The binder covers a patch of 5-formyltetrahydrofolate cyclo-ligase from Cyanobacteriota where a helix, a strand and several loops meet, mixing hydrophobic side chains with charged ones. Every structure and outcome here is a computed prediction, and none comes from an assay.

Target sequence: MSFTSDMGDKESQRRSLLKARQAMPQRIRAEKSARICQHIQNWAVFGQSRLTLAYCTSNAEPDLSLLLQQPRSWGLPRCEGKTLTWHQWYPDSPWALRPGVYGITEPDPDSPLVDPDKVDLILVPCIACDVSGYRLGYGGGYYDRMFSNSIWADKPTIGVVFEYARVPQLPRDIWDIPLDGICTESGFFFRR

Starting minibinder, 82 residues: MELFRVTAPVSPNLTEEQVEQLADFYFRRPGYRLGDDWGEEIDRSRRLRLLGPNAYEAKVEHSGTTYTLTIEDGRLTLRARR

Folding the sequences together gives this model.
């Protein structure tokens, strides 16, 4: 009974939150994305990160293009089956970004792989995050599988969402791993 | 006994504000594993201490465990010992 209802609520909540995000005017989304980038740029943990995993913006997500323009090393994801592979990237890289199998911009599959040991920060795209650090993803399980791997499980993580999608509580499964914090256009919110 | 250790590289020339942001972030990471009062305990008990040029230490005691964060020699280390 509650399992079916909880799964239905999760899908309904996902759909509702995505609809609200997509309804946000593009200009407002761009302004909020710029504030998110500014908050991250001014944050000491990001400033001290030598290799940050990020994402290529899609589905009206907060746009990290202003951050990604900084002349530093990034890791960007490529979908490969049910998992993510992480490739090094930087502005003016000879390895162009390209359309992926899901229509999401991805790094060139021939570009160098990220060395997980060098990763200091992971910026995680979410549909929503709650005040306890749990996130609502797109349903594919990519980041859930990533964080179940001990290589990634102890890395610093920040969910990136617009403020309206920072909610009091999300449904959670027993195996869900919370993020360390959330960044919105209003700033950072760490678990207390 | 050592329960865990986390390390991260840092710049040798951090400002006090940057050190506070780093310390605040790294101390809060264990909290989701230790119970609801961790954040409040950090706020009450954390004290950042200057050990020398660009060298800092902070400690928090919680439920018999000592959490020590150091920033020294271009490295941040958070240790937990019981």
């Amino acid at each position: 009974m509650s399992f079916t209802s909880d799964m239905g609520d999760k899908e309904s909540q996902r759909r509702s939150l995505l609809k609200a995000r997509q309804a946000m005017p593009q200009r407002i989304r761009a302004e909020k994305s710029a504030r998110i980038c500014q908050h991250i740029q001014n944050w000491a943990v990001f400033g001290q990160s030598r290799l940050t995993l990020a994402y290529c913006t899609s589905n009206a997500e907060p746009d990290l293009s202003l951050l990604l323009q900084q002349p530093r090393s990034w890791g960007l994801p490529r979908c490969e089956g049910k998992t993510l592979t992480w490739h090094q990237w930087y502005p003016d890289s000879p390895w162009a970004l390209r359309p992926g199998v899901y229509g999401i911009t991805e790094p060139d599959p021939d570009s160098p792989l990220v060395d997980p040991d060098k990763v200091d920060l992971i910026l995680v795209p979410c549909i929503a995050c709650d005040v306890s650090g749990y996130r609502l993803g797109y349903g594919g399980g990519y980041y859930d599988r990533m964080f179940s791997n001990s290589i990634w499980a102890d890395k610093p993580t920040i969910g990136v969402v617009f403020e309206y999608a920072r909610v009091p509580q999300l449904p959670r499964d027993i195996w869900d791993i919370p993020l360390d914090g959330i960044c919105t256009e209003s700033g950072f919110f760490f678990r207390r | 006994m050592e329960l865990f250790r986390v390390t991260a590289p840092v710049s040798p020339n951090l400002t006090e504000e940057q050190v506070e942001q780093l310390a605040d972030f790294y101390f809060r990471r264990p909290g989701y594993r230790l119970g609801d009062d961790w954040g409040e305990e950090i706020d009450r008990s954390r004290r950042l201490r200057l050990l020398g040029p660009n060298a800092y230490e902070a400690k928090v005691e919680h439920s018999g465990t000592t959490y020590t964060l150091t920033i020294e020699d271009g490295r941040l280390t958070l240790r937990a010992r019981r």

The binder's first helix lies across this patch, with its Leu22 against the target's Ala44, Val45 and Gln48, and its Phe25 against Trp43, Val45, Pro156, Asp180 and Phe190. Each mutant is compared with the baseline, the best design so far. Substitutions are always in the binder, and the residues they contact belong to the target.

## Mutant 1

Problem: Loop residue Ser11 makes a backbone hydrogen bond to Gln48. Arg29, in the first helix, forms a salt bridge with Asp180, packs against Pro156 and hydrogen-bonds to the backbone of Asp154 and Lys155. Do S11L and R29Y strengthen binding?

Solution: No, predicted binding weakens greatly, and the baseline stays. The mutant cannot be placed with confidence. Tyrosine lacks the charge to pair with Asp180, a plausible cause, though S11L may contribute.

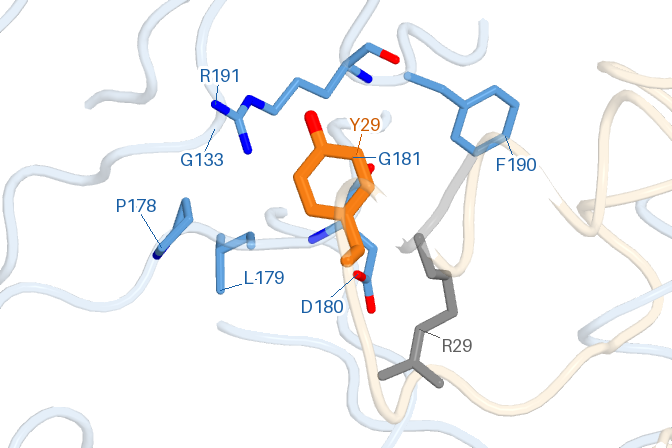
R29Y overlaid on the earlier pose near the target's Pro178, Asp180, Phe190 and Arg191, with the old side chain gray, the new one orange and target residues blue. Dashes in these pictures mark polar contacts in a single prediction; the discussion ignores those that don't recur across predictions.

## Mutant 2

Problem: Phe27 in the first helix and Ile71 in the fourth strand have no lasting target contact. Would F27L and I71V be worth keeping?

Solution: Yes, predicted binding improves, and this becomes the baseline. Neither new residue engages the target, but the binder's Gln21 gains contact with Trp43, Tyr26 with Val45, and Tyr32 with Asp180. Smaller hydrophobic side chains may let the helix settle differently.

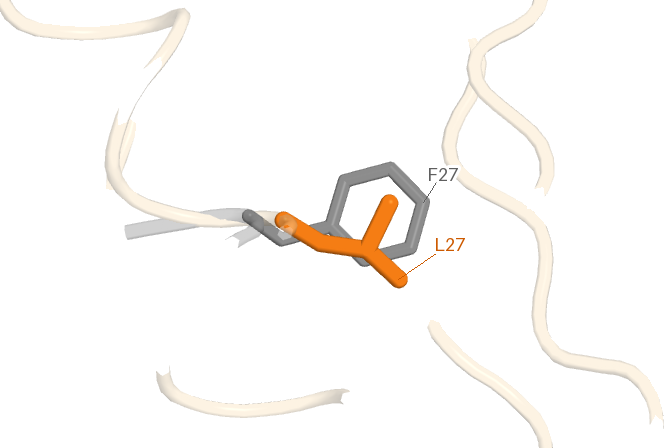
F27L, with no target residue near enough to draw.

## Mutant 3

Problem: Pro9, ending the first strand, grazes Arg50, and loop residue Val10 rests against Gln48. Are P9S and V10I bad news for binding?

Solution: Yes, predicted binding suffers badly, so both are dropped. No reliable pose emerges. Losing proline's rigidity might loosen the segment facing Gln48, but the two effects cannot be separated.

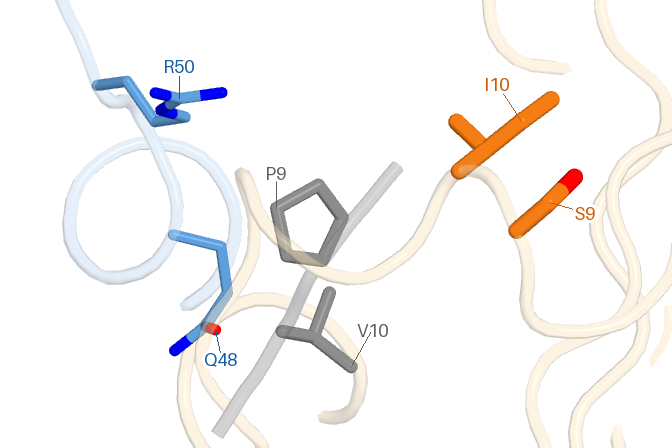
P9S and V10I overlaid on the earlier pose, beside the target's Gln48 and Arg50.

## Mutant 4

Problem: Tyr32, in the first helix, touches Asp180 and Arg191 and hydrogen-bonds to the Asp180 backbone. Glu61, in the third strand, has no steady contact. Do Y32H and E61R bring stronger binding?

Solution: Yes, stronger binding is predicted, and both join the baseline. His32 packs against Pro178, Asp180 and Arg191, hydrogen-bonding to the latter two. A compact ring that can donate and accept hydrogen bonds seems suited to these oppositely charged neighbours. Arg61 stays off the interface, though its charge could also matter.

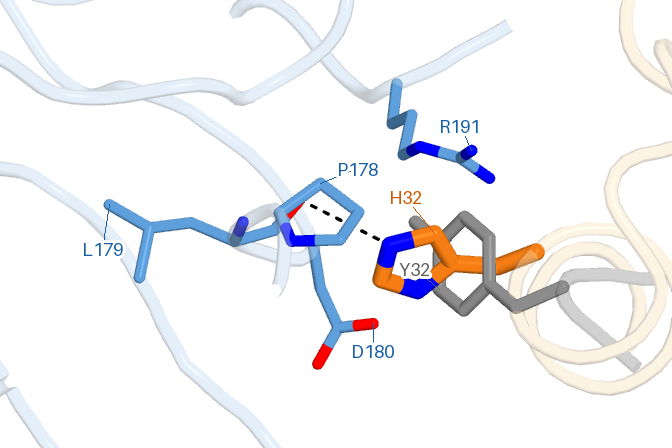
Y32H among the target's Pro178, Leu179, Asp180 and Arg191.

## Mutant 5

Problem: Glu17, in the first helix, makes no regular contact, while loop residue Asp37 lies against Arg192. Are E17A and D37S worth adopting?

Solution: No, computed binding declines sharply, and the baseline stands. Neither new residue holds a contact. The binder's Pro9 gains Gln48 and Arg50, while Pro30 replaces His32 in packing against Arg191. That rearrangement may be costly, but neither substitution can be singled out.

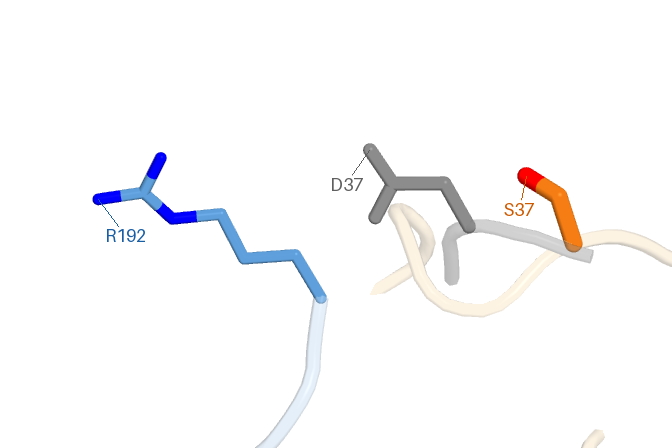
D37S beside the target's Arg192.

## Mutant 6

Problem: Trp38 only brushes Arg192, and Pro53 has no persistent contact. Both lie in loops. Do W38F and P53E spell trouble?

Solution: Yes, predicted binding falls steeply, and neither is kept. The model finds no trustworthy placement, a result that such sparse contacts do not explain.

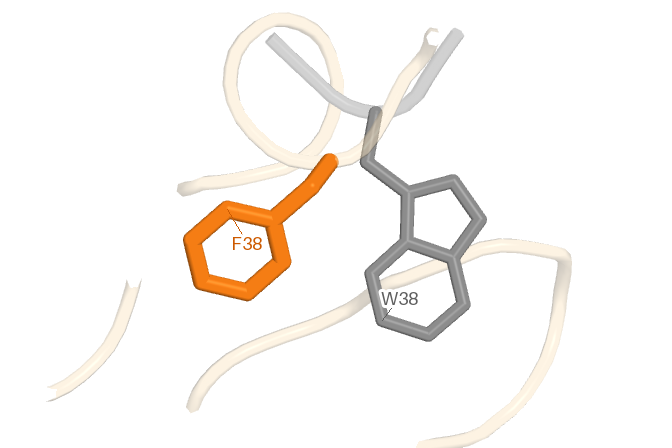
W38F overlaid on the earlier pose, with no target residue close enough to show.

## Mutant 7

Problem: Trp38 skims Arg192, and His62, in the third strand, does not engage the target. Does pairing W38F with H62V strengthen binding?

Solution: No, modelled binding is far weaker, leaving the baseline unchanged. Again the pose is uncertain. The shared W38F comes under suspicion, perhaps because tryptophan supports the binder's own fold.

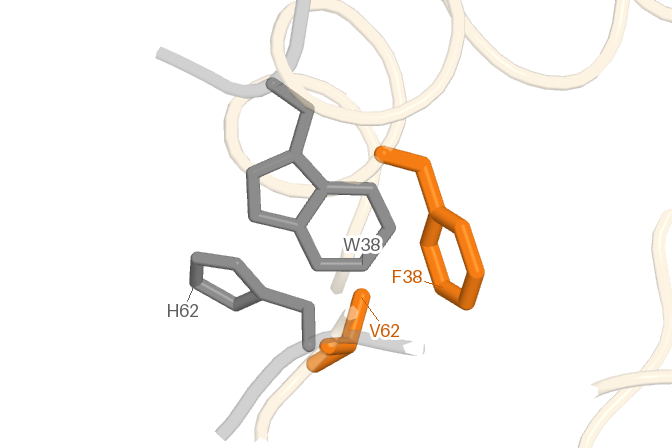
W38F and H62V overlaid on the earlier pose, with no target residue in drawing range.

## Mutant 8

Problem: Ala8, in the first strand, has no stable contact, and Trp38 is at the fringe of Arg192. Would A8M and W38F be worth keeping?

Solution: No, predicted binding declines heavily, so they are discarded. Neither new side chain engages the target. The binder's Gln21 loses Trp43, and Pro30 again takes over from His32 against Arg191, suggesting an indirect disturbance of the helix.

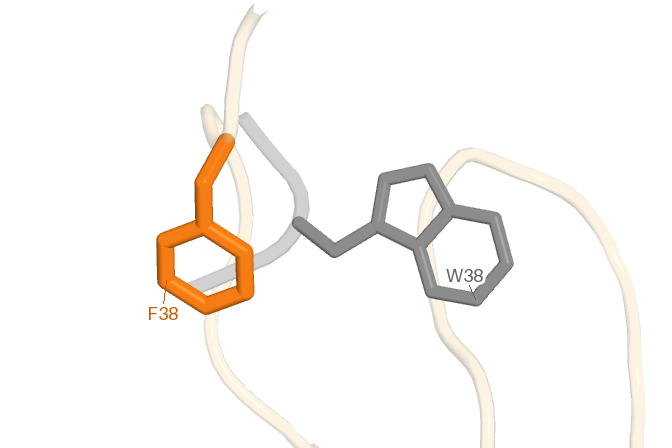
W38F, with the old binder overlaid on the new pose and no target residue close enough to draw.

## Mutant 9

Problem: Asp37 packs against Arg192, which Trp38 touches lightly. Are D37S and W38F together bad news?

Solution: Yes, expected binding suffers greatly, and the baseline holds. Both positions lose Arg192. The binder's Gln21, Tyr26 and His32 lose packing contacts, although Pro9 and Pro30 gain some. W38F has now fared poorly with every partner, which implicates it without testing it alone.

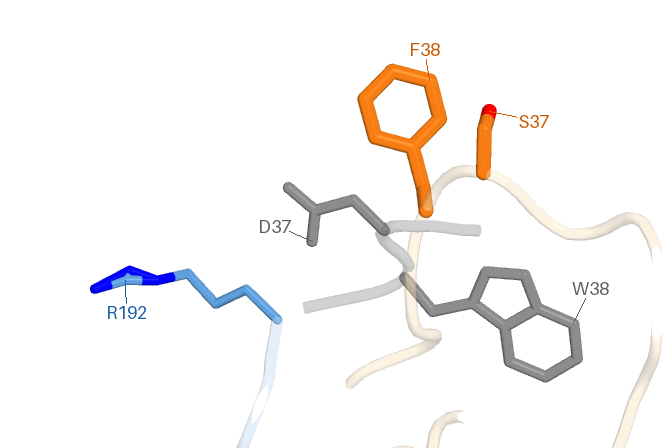
D37S and W38F near the target's Arg192.

## Mutant 10

Problem: Pro30, in the first helix, has no steady contact in the baseline, and Asp37 meets Arg192. Do P30L and D37S bring stronger binding?

Solution: Yes, much stronger binding is predicted, making this the baseline. Neither new residue holds a contact, yet the binder's Asp24 and Arg28 now reach Phe190, and His32 hydrogen-bonds to the Arg191 backbone. Proline lacks the amide hydrogen that helices use, so leucine may permit a more regular helix. The earlier poor results with D37S point toward P30L, although the gain could require both.

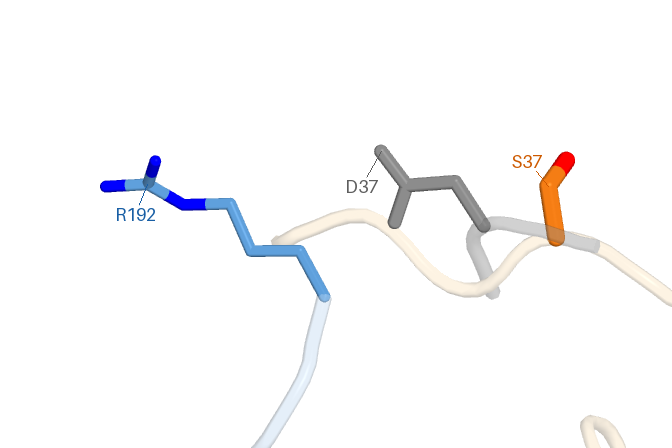
D37S and the target's Arg192.

## Mutant 11

Problem: Loop residue Leu14 leans on Gln48, and Asp24, in the first helix, on Phe190. Would L14Y and D24N be worth keeping?

Solution: No, predicted binding drops a long way, and both are rejected. Tyr14 packs against and hydrogen-bonds to Ala44 and Gln48, but Asn24 loses Phe190 and the binder's Gln21 loses Trp43. The bulkier ring may nudge the helix away from those aromatics. Added contacts at one position need not improve the whole interface.

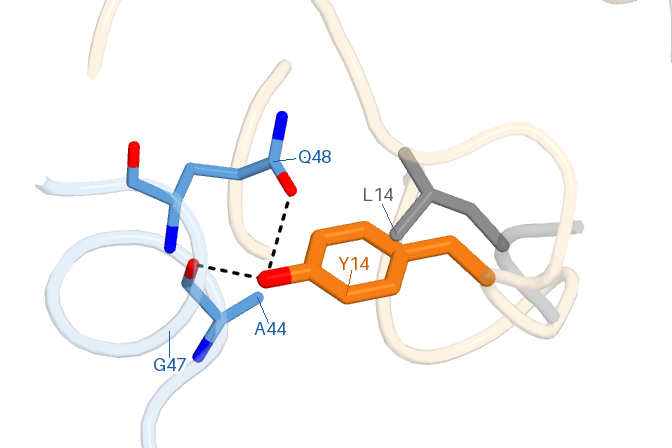
L14Y beside the target's Ala44, Gly47 and Gln48.

## Mutant 12

Problem: In the first helix, Arg28 packs against Phe190 and hydrogen-bonds to the Arg191 backbone. Arg29 engages Asp154, Lys155, Pro156 and Asp180. Are R28S and R29S bad news?

Solution: Yes, computed binding suffers severely, so the arginines stay. Ser28 keeps the hydrogen bond but loses Phe190, Ser29 merely touches Asp180, and the binder's His32 loses a hydrogen bond to Arg191. Serine is probably too short for this surface, and it cannot form the salt bridge.

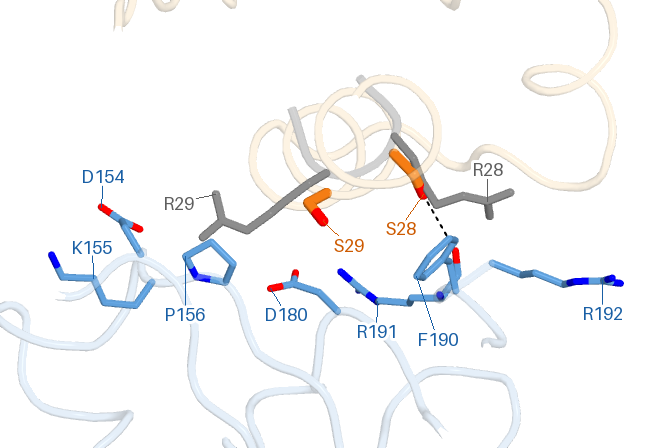
R28S and R29S with the target's Asp154, Lys155, Pro156, Asp180, Phe190 and Arg191.

## Mutant 13

Problem: Midway along the first helix, Leu22 covers Ala44, Val45 and Gln48, and Phe25 covers Trp43, Val45, Pro156, Asp180 and Phe190. Do L22M and F25L strengthen binding?

Solution: No, predicted binding weakens, and the baseline remains. Met22 loses Gln48, Leu25 loses Pro156 and Asp180, and the binder's Arg29 gives up its bond to Lys155. Both replacements are hydrophobic, so shape likely matters, with leucine spanning less than a phenyl ring.

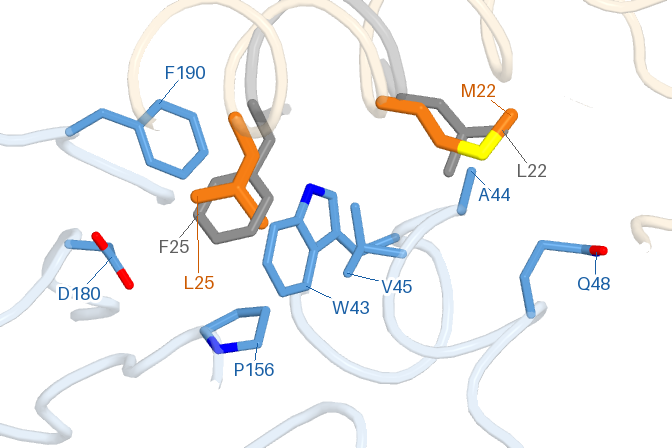
L22M and F25L against the target's Trp43, Ala44, Val45, Gln48, Pro156, Asp180 and Phe190.

## Mutant 14

Problem: Leu14 packs against Gln48, while Arg29 links Asp180 to the backbone of Asp154 and Lys155. Are L14R and R29K worth adopting?

Solution: No, modelled binding declines, and neither is carried forward. Arg14 trades packing for a hydrogen bond to Gln48, which the binder's Ser11 and Leu22 no longer engage. Lys29 keeps the salt bridge but misses Lys155, and His32 loses a bond to Arg191. Lysine's single amino group probably cannot reach as many partners as arginine's broad guanidinium.

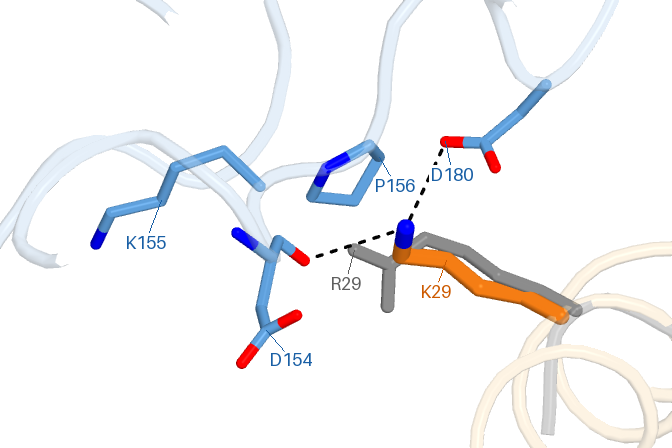
R29K with the target's Asp154, Lys155, Pro156 and Asp180.

## Mutant 15

Problem: Gln21, in the first helix, touches Trp43 and Ala44 and hydrogen-bonds to the Ala44 backbone. Arg29 pairs with Asp180. Do Q21Y and R29W spell trouble?

Solution: Yes, predicted binding is far poorer, so the baseline stays. The binder adopts another pose, with Tyr21 against Arg191 and Arg192, and Trp29 against Val45, Gln48, Asp120 and Pro156 while hydrogen-bonding to Ser49. Large aromatics apparently cannot reproduce the original polar contacts.

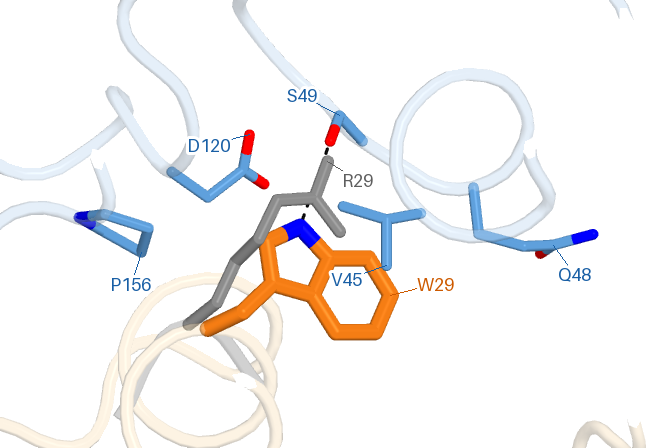
R29W near the target's Val45, Gln48, Ser49, Asp120 and Pro156, with the old binder overlaid on the new pose.

## Mutant 16

Problem: Leu30 has no regular contact, while His32 now packs against and hydrogen-bonds to Arg191 and Arg192. Do L30A and H32Q bring stronger binding?

Solution: No, weaker binding is expected, and both are set aside. Ala30 stays off the interface, Gln32 holds Arg191 but loses Arg192, and the binder's Asp24 leaves Phe190. Glutamine may lack the ring shape needed to meet both arginines, though L30A could share responsibility.

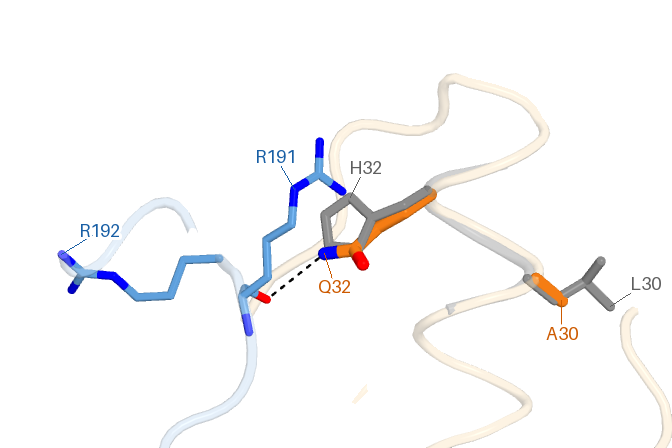
L30A and H32Q with the target's Arg191 and Arg192.

## Mutant 17

Problem: Val10 rests on Gln48, and His32 bonds to Arg191 and Arg192. Would V10I and H32F be worth keeping?

Solution: No, predicted binding declines, and the baseline is retained. Ile10 still touches Gln48, but the binder's Leu14 no longer does. Phe32 packs against both arginines without hydrogen bonds, suggesting that histidine's nitrogens matter as well as its ring.

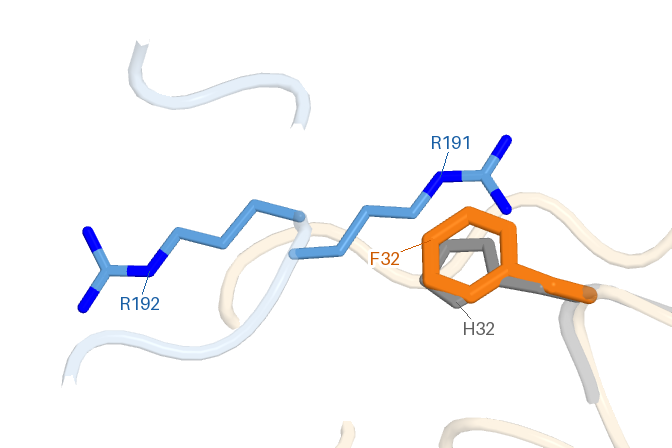
H32F against the target's Arg191 and Arg192.

## Mutant 18

Problem: Asp24 and Arg28 both touch Phe190, and Arg28 also bonds to the Arg191 backbone. Are D24L and R28Y bad news?

Solution: Yes, computed binding suffers, and neither is adopted. Both new residues pack against Phe190, but the bond to Arg191 disappears, as does the one from the binder's His32 to the Arg192 backbone. Greater hydrophobicity apparently does not repay the lost hydrogen bonds.

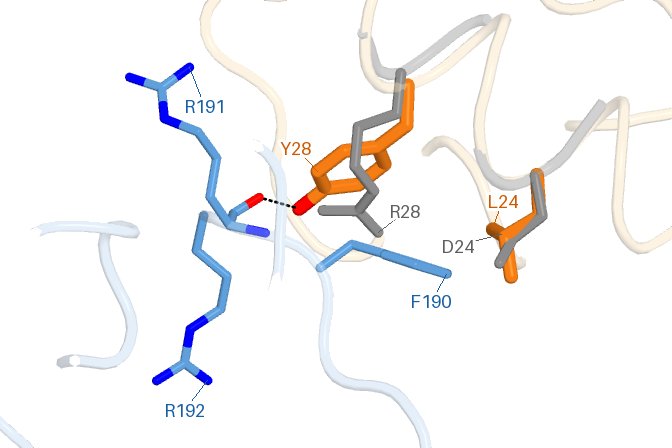
D24L and R28Y by the target's Phe190, Arg191 and Arg192.

## What the target wants

The best design overall is mutant 10, carrying F27L, P30L, Y32H, D37S, E61R and I71V. It has a confidently modelled interface and is predicted to bind far better than the start.

Final sequence: MELFRVTAPVSPNLTEEQVEQLADFYLRRLGHRLGDSWGEEIDRSRRLRLLGPNAYEAKVRHSGTTYTLTVEDGRLTLRARR

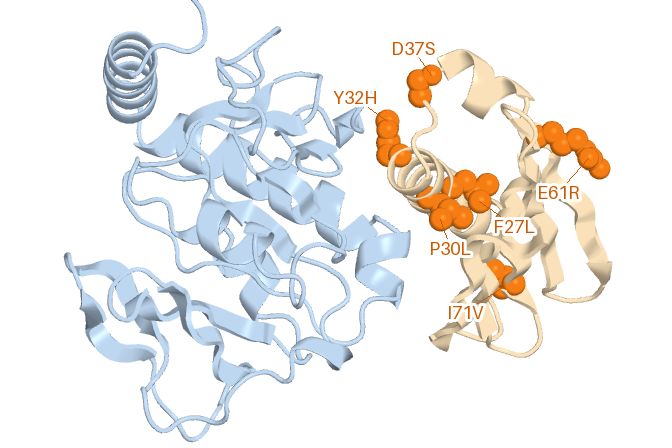
The final complex, with the target pale blue, the binder pale orange and side chains that differ from the start as orange spheres.

The predictions favor a helix with a hydrophobic centre and polar flanks. The binder's Leu22 and Phe25, supported by Tyr26, cover the target's patch around Val45. On one side, its Val10, Ser11 and Leu14 meet Gln48, while Gln18 and Gln21 meet Ala44. On the other, Arg29 supplies the charge and reach for Asp180 and the Asp154 and Lys155 backbone. Asp24 and Arg28 border Phe190, and His32 offers a hydrogen-bonding ring to Arg191 and Arg192.

Because substitutions came in pairs, single-position preferences remain inferences. The predictions argue against replacing the binder's Arg29, shrinking Phe25, changing Trp38 to phenylalanine, or trading hydrogen bonds for hydrophobic bulk at positions 21, 28 and 32. They also favor a helix without proline at position 30, where leucine accompanies the largest predicted gain despite making no steady contact with the target.